# Design review: a nanobody against ribosomal protein eS17

This site posed a mixed chemical problem: helices presenting hydrophobic side chains among charged ones, beside a polar loop with exposed backbone. A binder had to cover the greasy surface without leaving the neighbouring polar groups unpaired. The target was small ribosomal subunit protein eS17 from Candidatus Bathyarchaeota.

Target sequence: MGKVKTEQIKHLGKELMTRFPDKFNTNFDENKRTVDEVTQGTTTRVRNKVAGYITRTKALAQANSEMDTDIEEDEIAE

Starting nanobody: EVQLVESGGGVVQPGGSLRLSCAASGSISSIILRYWYRQAAGIERELIATIYGRGGTEYVDSVKGRFTISRDNSENTMYLQMNSLRAEDTGLYYCAAYILTSYGLGYYWGQGTLVTVSS

Predicted complex (target, then binder):
Amino acid sequence: MGKVKTEQIKHLGKELMTRFPDKFNTNFDENKRTVDEVTQGTTTRVRNKVAGYITRTKALAQANSEMDTDIEEDEIAE
Amino acid sequence: EVQLVESGGGVVQPGGSLRLSCAASGSISSIILRYWYRQAAGIERELIATIYGRGGTEYVDSVKGRFTISRDNSENTMYLQMNSLRAEDTGLYYCAAYILTSYGLGYYWGQGTLVTVSS
């Protein structure tokens, strides 16, 4: 059984978000359950790490989207 | 080294059926995610079917009700049963999978099998 490195966790997390864009959100426990549902043969450790990565990425993406609507004038003034 | 090999493609008439197979070989610990894609000329590859770890399935609307994805975990094989084929189903069909091996987790594609639906 091979060990799964951080880069592989991120790659899998990105793939899941690409393939299932509407199945993930900013709630870790929900994302963990979704990872368990859509994958086969993952360990609890791998599922937790992947769900954590997805959760942080979704939270960051949501925050960036909200900021885009607010920064137009400040950007120009600089 | 892990390889995915598709088979079962061919030439059929509209309304016909084909069954595609995708066999995974090599040092496989588990297959994490399983997909079928297709690619028509001049278009990007399209994900058409997924089978989940718990056995649930999802399909793109254009194939729903006509195509069925399935798997045989004991042989590391997945299948795509294609019924009621139409001309727009013509294309190169790929299987893809995330696979855990002794070297880690990887994403693998087959070379594709050609399906041609013509009268």

All structures and binding outcomes here were computed rather than measured. Residues are numbered sequentially along each chain, without an antibody numbering scheme.

In the starting model, the binder's CDR1 and CDR2 lay mainly along the target stretch from Glu37 to Thr42, while CDR3 covered the target helix from Gln8 to Glu15. A script made each candidate by introducing replacements into the parent, the best design so far.

## 1. S29G, S30G, L33V and L100I

Together, these replacements were predicted to disfavor binding. Binder Ser30 had rested against target Gly41, and Leu33 against target Leu16 and Thr39, but the candidate could not be placed reliably. Valine's shorter reach or a floppier, glycine-rich CDR1 may have been responsible.

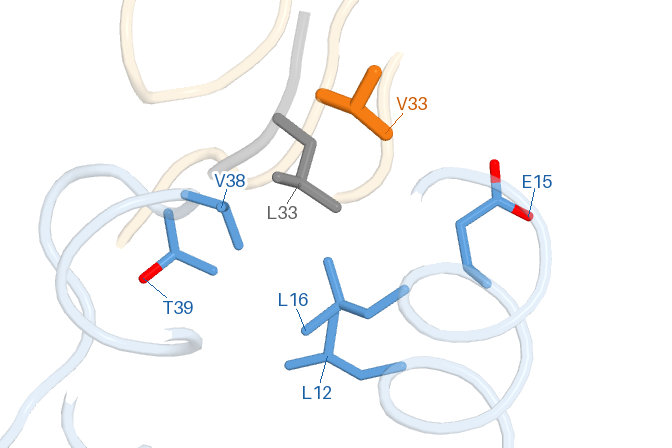
L33V near target Leu16 and Thr39, with the old side chain gray, the new one orange and target residues blue. Dashes in these pictures mark polar contacts in a single prediction; a bond that most other predictions lack is treated as absent in the text.

## 2. S29D, I32E, Y98F and G104A

In terms of predicted binding, this set was a step backward from the parent. Binder Ile32 had packed against target Thr39 and Thr42, and Tyr98 had hydrogen-bonded to target His11. No dependable pose emerged. Partly burying a carboxylate at position 32 was a plausible cost, though no replacement was isolated.

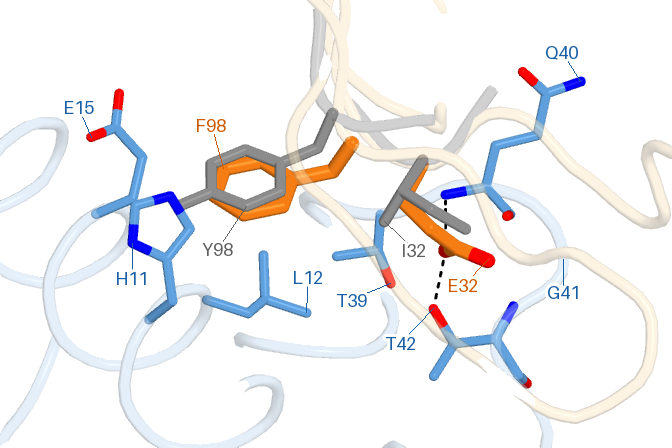
I32E and Y98F with target His11, Leu12, Thr39 and Thr42.

## 3. G104S

Variant G104S behaved as an improved binder in the predictions and became the parent. Binder Gly104 had grazed target Lys3 and Gln8; serine lay just as lightly against target Val4 and Gln8. These contacts did not explain the gain, although serine may have restrained CDR3 while adding little bulk.

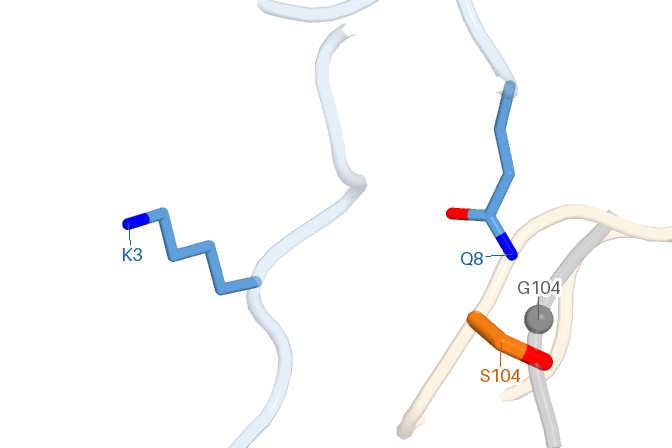
G104S beside target Lys3 and Gln8.

## 4. R54Y and Y103H

The bottom line on R54Y with Y103H was essentially unchanged predicted binding, so the parent stayed. Like arginine, binder Tyr54 packed against target Glu37 and shared a backbone hydrogen bond with it, which needs no particular side chain. Binder position 103 remained peripheral, near the target's amino terminus.

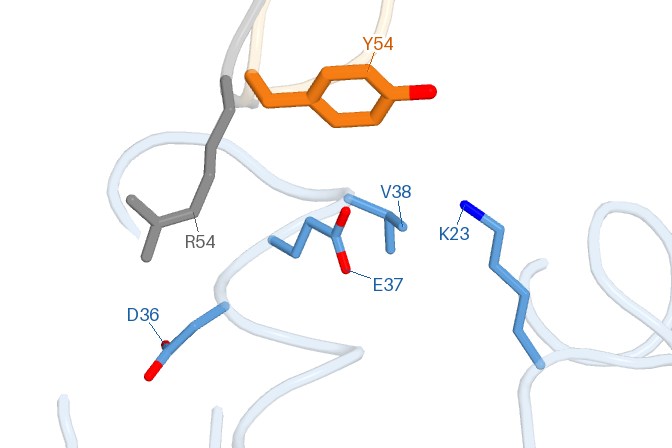
R54Y beside target Asp36, Glu37 and Val38.

## 5. L33F, G53H, L100I and Y103Q

These binding-loop replacements strongly disfavored modelled binding. Binder Leu33 had sat against target Leu16 and Thr39, and Gly53 had paired its backbone with that of target Val38. The candidate found no convincing orientation, perhaps because rings crowded these close approaches.

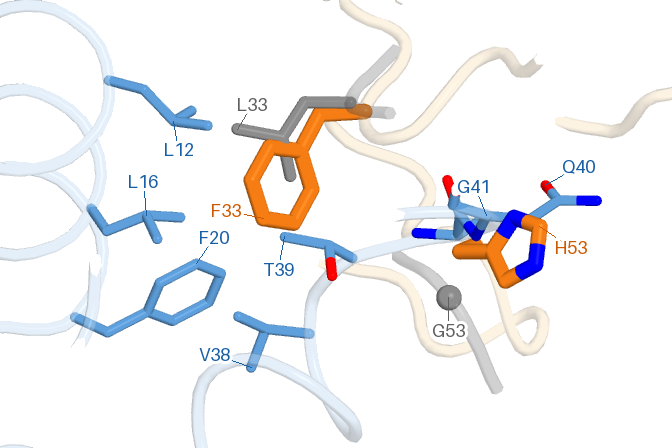
L33F and G53H laid onto the parent's pose, near target Leu16, Phe20, Val38 and Thr39.

## 6. S30E and I32Q

For predicted binding, this pair was a large step backward. Binder Ser30 had hydrogen-bonded to the backbone of target Gly41, while Ile32 covered target Thr39 and Thr42. Longer polar side chains probably suited neither role, but the new complex was too uncertain to show this.

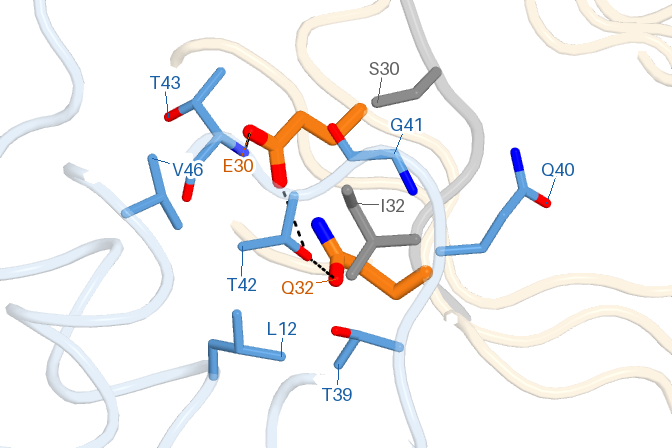
I32Q and S30E along the target loop from Thr39 to Thr43.

## 7. S104L

Variant S104L was modelled as a severely compromised binder. Binder Ser104 had only brushed target Val4 and Gln8, yet leucine alone left no reliable pose. With serine preferred over both glycine and leucine, the position seemed to suit a small polar side chain, possibly for reasons of loop shape.

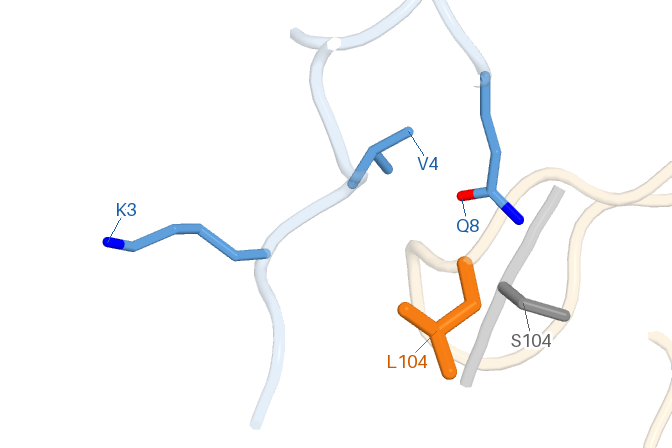
S104L near target Lys3, Val4 and Gln8.

## 8. Y35R and L100Y

The verdict on Y35R with L100Y was much poorer predicted binding. Binder Tyr35 had hydrogen-bonded to target Glu15 and leaned on target Arg19; binder Leu100 had skimmed target Val4, Gly41 and Thr43. The new arrangement was unresolved. Repulsion from target Arg19 or excess bulk in CDR3 could have contributed.

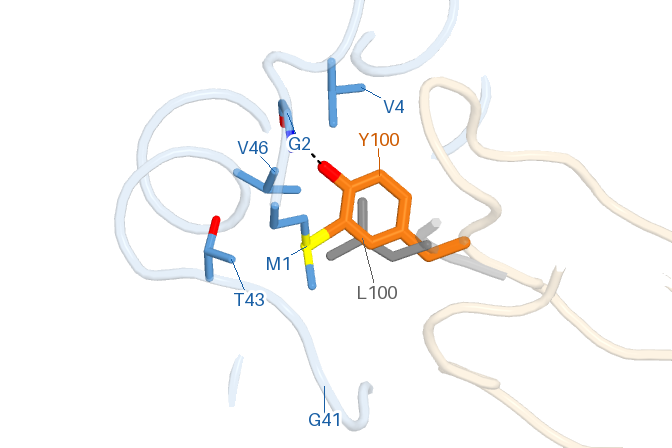
L100Y among target Val4, Gly41 and Thr43.

## 9. T50N and L105F

This pair was predicted to weigh heavily against binding. Binder Thr50 had lacked a steady contact, whereas Leu105 had nestled against target Val4, Gln8 and Leu12. A rigid ring fitting poorly there was the likelier cause, although the candidate gave no trustworthy pose to check.

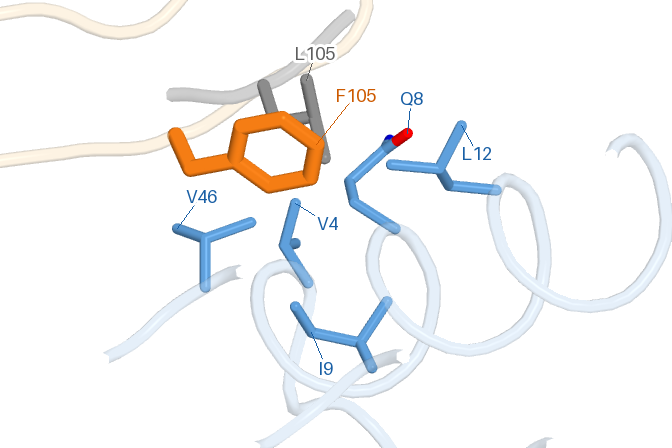
L105F near target Val4, Gln8 and Leu12.

## 10. I32S and R54E

In computed binding, I32S with R54E fell far behind the parent, and no clear placement emerged. Serine lacked the hydrocarbon that binder Ile32 had laid on target Thr39 and Thr42. Binder Arg54 had packed against target Glu37, so glutamate there may also have brought repulsion.

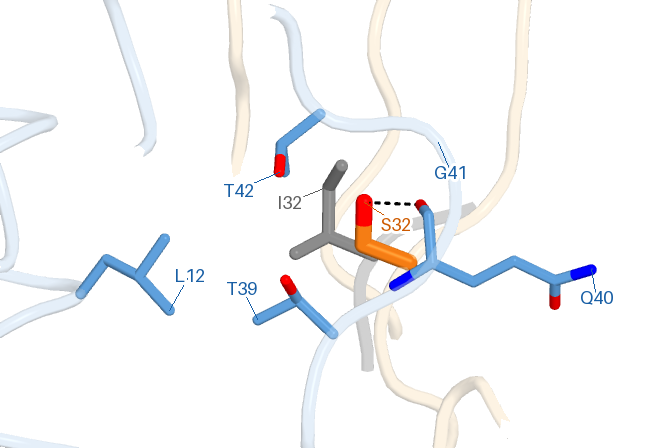
I32S beside target Thr39, Gln40 and Thr42.

## 11. R34T

Variant R34T behaved as a much weaker binder in the predictions. Binder Arg34 had hydrogen-bonded to target Gln40, and with threonine the complex was poorly defined. This lone replacement showed that the arginine mattered, probably because threonine was too short to reach the same partner.

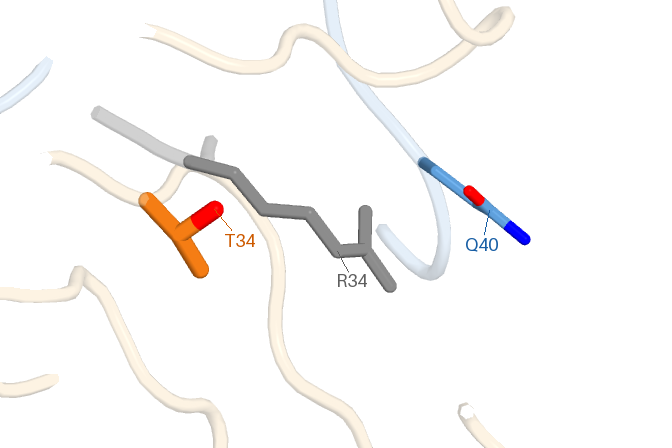
R34T with target Gln40.

## 12. L100F

The result for L100F was poorer predicted binding. Binder Leu100 had made only glancing contact with target Val4, Gly41 and Thr43, and phenylalanine yielded no credible pose. The position may have needed leucine's shape, consistent with the losing combinations that contained isoleucine or tyrosine.

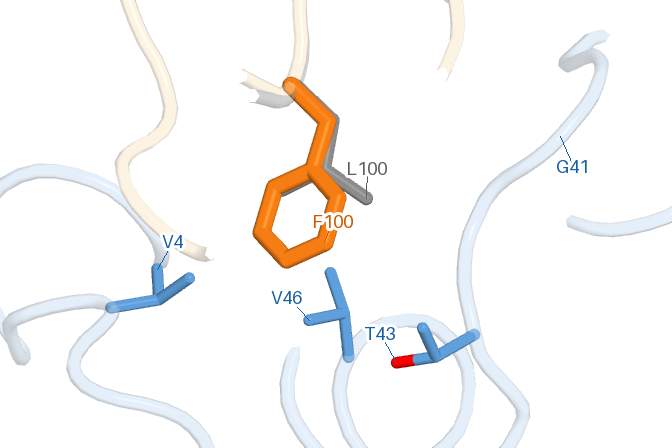
L100F near target Val4, Gly41, Thr43 and Val46.

## 13. G53L and Y98K

These interface replacements sharply disfavored computed binding. Binder Gly53 had bonded to the backbone of target Val38, and Tyr98 had spread across target His11, Leu12 and Glu15. The candidate's placement was uncertain. Leucine may have obstructed the backbone pairing, while lysine lacked the ring's broad packing face.

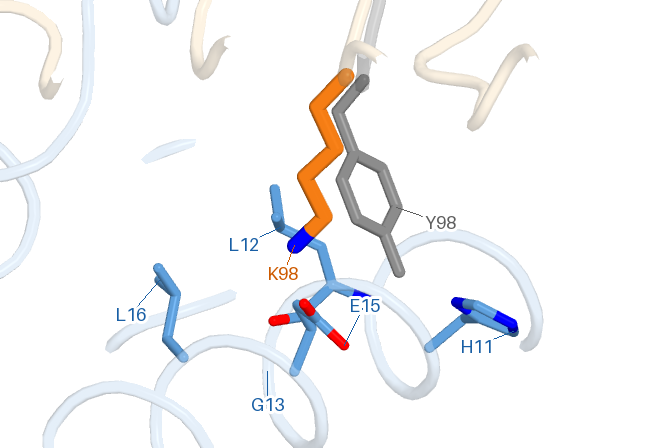
Y98K laid onto the parent's pose, near target His11, Leu12 and Glu15.

## 14. I31S and L33I

In terms of expected binding, this pair was a major setback. Binder Ile31 had scarcely reached target Gln40, while Leu33 had packed against target Leu16 and Thr39. No firm pose resulted. Branching closer to the backbone may have spoiled the fit at position 33, or Ile31 may have supported CDR1 internally.

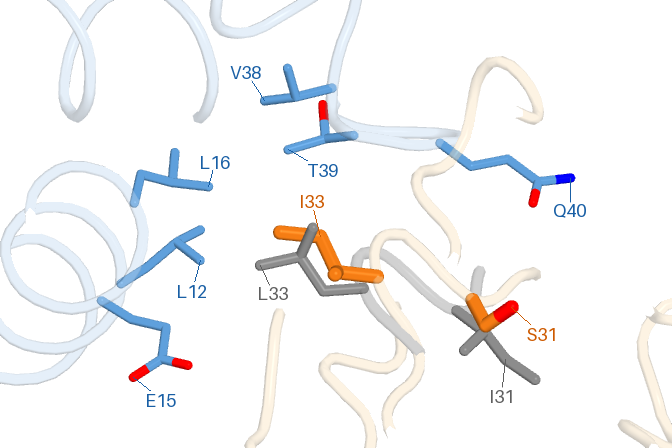
L33I and I31S laid onto the parent's pose, near target Leu16, Thr39 and Gln40.

## 15. R54K and Y107K

The variant carrying R54K and Y107K was modelled as an improved binder and became the parent. Binder Tyr107 had merely grazed target His11, whereas Lys107 formed a salt bridge with target Glu15. Binder Lys54 kept arginine's contacts with target Glu37. The new charge pair was therefore the likelier source of the gain, though neither replacement was tested alone.

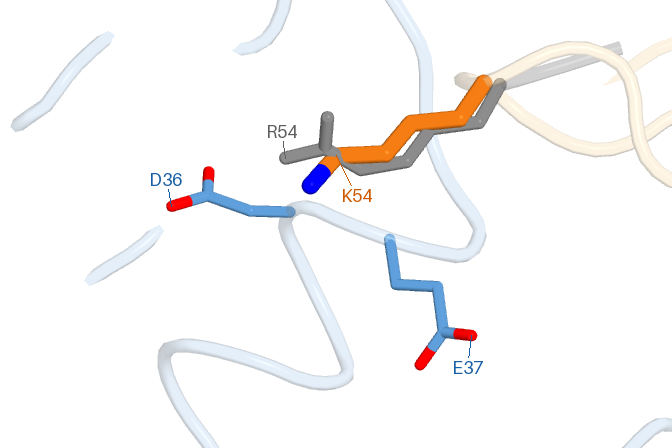
R54K beside target Asp36 and Glu37.

## 16. I32L, Y98F, S102R and Y103T

The bottom line on this set was improved predicted binding, and all of it was carried forward. Binder Leu32 kept the packing on target Thr39 and the backbone bond to target Gln40, but no longer covered target Thr42. Binder Phe98 gave up tyrosine's hydrogen bond yet packed against target His11, Leu12 and Glu15, suggesting that the ring mattered more than the hydroxyl.

Binder positions 102 and 103 stayed in light contact with the target's amino-terminal residues, and binder Arg71 lost its hydrogen bond to target Gln40. These contacts offered no clear reason for the gain.

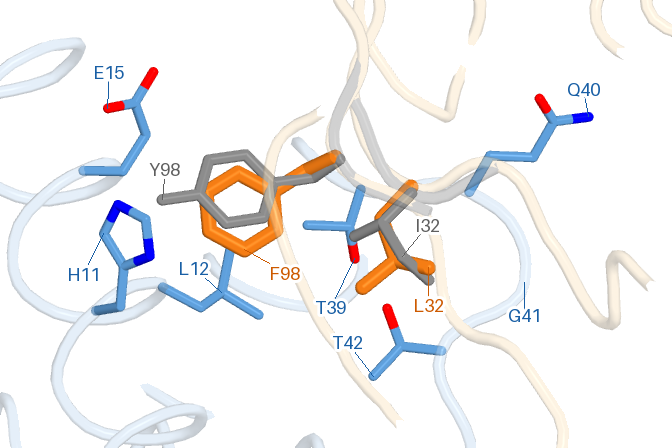
I32L and Y98F with target His11, Leu12, Glu15, Thr39 and Gln40.

## 17. L32Y, R34L, E58W and L105H

Together, these replacements were predicted to disfavor binding strongly. Binder Tyr32 reached target Leu12, Thr39 and Thr42 but lost the backbone bond to target Gln40, and Leu34 lost arginine's bond to the same residue. Binder His105 kept target Gln8 but released target Val4 and Leu12. Binder Trp58 made no steady contact, where glutamate had brushed target Arg19.

Elsewhere, binder Lys54 left target Glu37, and binder Leu33 traded target Thr39 for Phe20. Binder Tyr35 met target Arg19, and binder Arg71 regained target Gln40. The lost hydrogen bonds and hydrophobic cover apparently outweighed such gains.

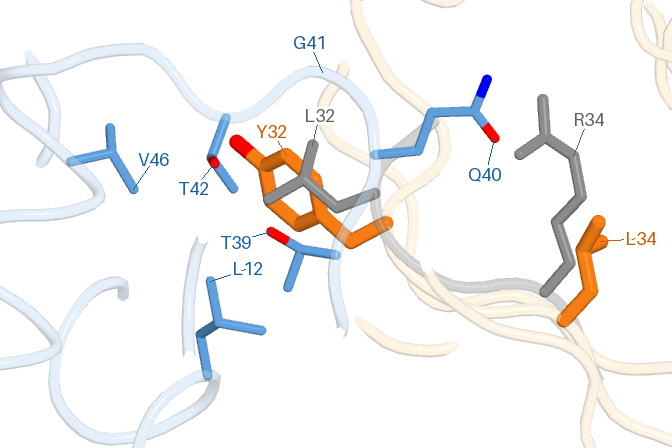
L32Y and R34L near target Leu12, Thr39, Gln40 and Thr42.

## 18. G55S

In terms of predicted binding, G55S was an improvement over the parent and was kept. Neither glycine nor serine touched the target steadily. Binder Arg71 recovered its hydrogen bond to target Gln40, while binder Leu33 lost target Thr39 and binder Lys54 lost target Glu37. The benefit was presumably indirect, perhaps through the conformation of CDR2.

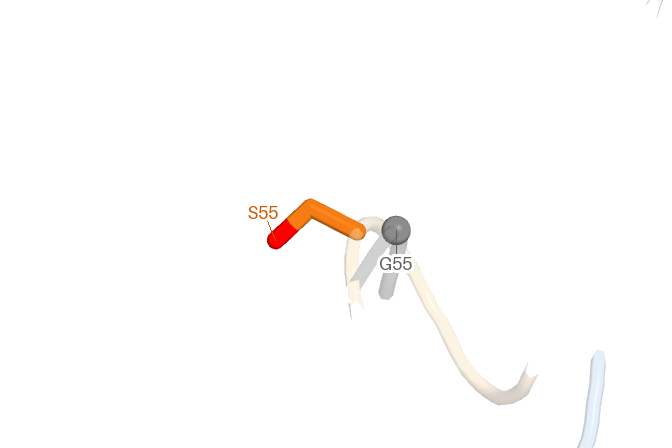
G55S, with no target residue close enough to be drawn.

## The resulting design and the site's preferences

Candidate 18 was the best overall, with far better predicted binding than the start and a confidently modelled interface. It carried I32L, R54K, G55S, Y98F, S102R, Y103T, G104S and Y107K.

Final sequence: EVQLVESGGGVVQPGGSLRLSCAASGSISSILLRYWYRQAAGIERELIATIYGKSGTEYVDSVKGRFTISRDNSENTMYLQMNSLRAEDTGLYYCAAFILTRTSLGKYWGQGTLVTVSS

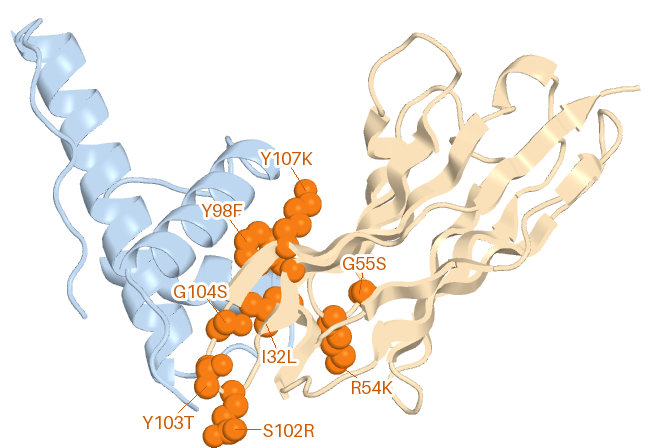
The whole final complex, with the target pale blue, the binder pale orange and side chains that differ from the start as orange spheres.

Along the target loop, the predictions favored hydrogen bonding centred on target Gln40, supplied by binder Arg34 and Arg71 and the backbones of Leu32 and Gly53. Binder Ser30 bonded to target Gly41, and an aliphatic residue at binder position 32 covered target Thr39 and Thr42.

Around the helices, they favored hydrophobic cover: binder Leu33 on target Leu16, Tyr52 on target Phe20 and Val38, an aromatic ring at position 98 on target His11 and Leu12, and Leu105 on target Val4, Gln8 and Leu12. Target Glu15 took polar partners in binder Tyr35 and Lys107. Serine was preferred to glycine at binder positions 55 and 104, despite little direct contact.

The clearest things to avoid in the binder, each tested alone, were shortening Arg34 to threonine and placing leucine at 104 or phenylalanine at 100. Less certainly, because they came in combinations, the predictions also disfavored polar residues at 32, bulk at 53, and replacing Leu33, Tyr35 or Leu105.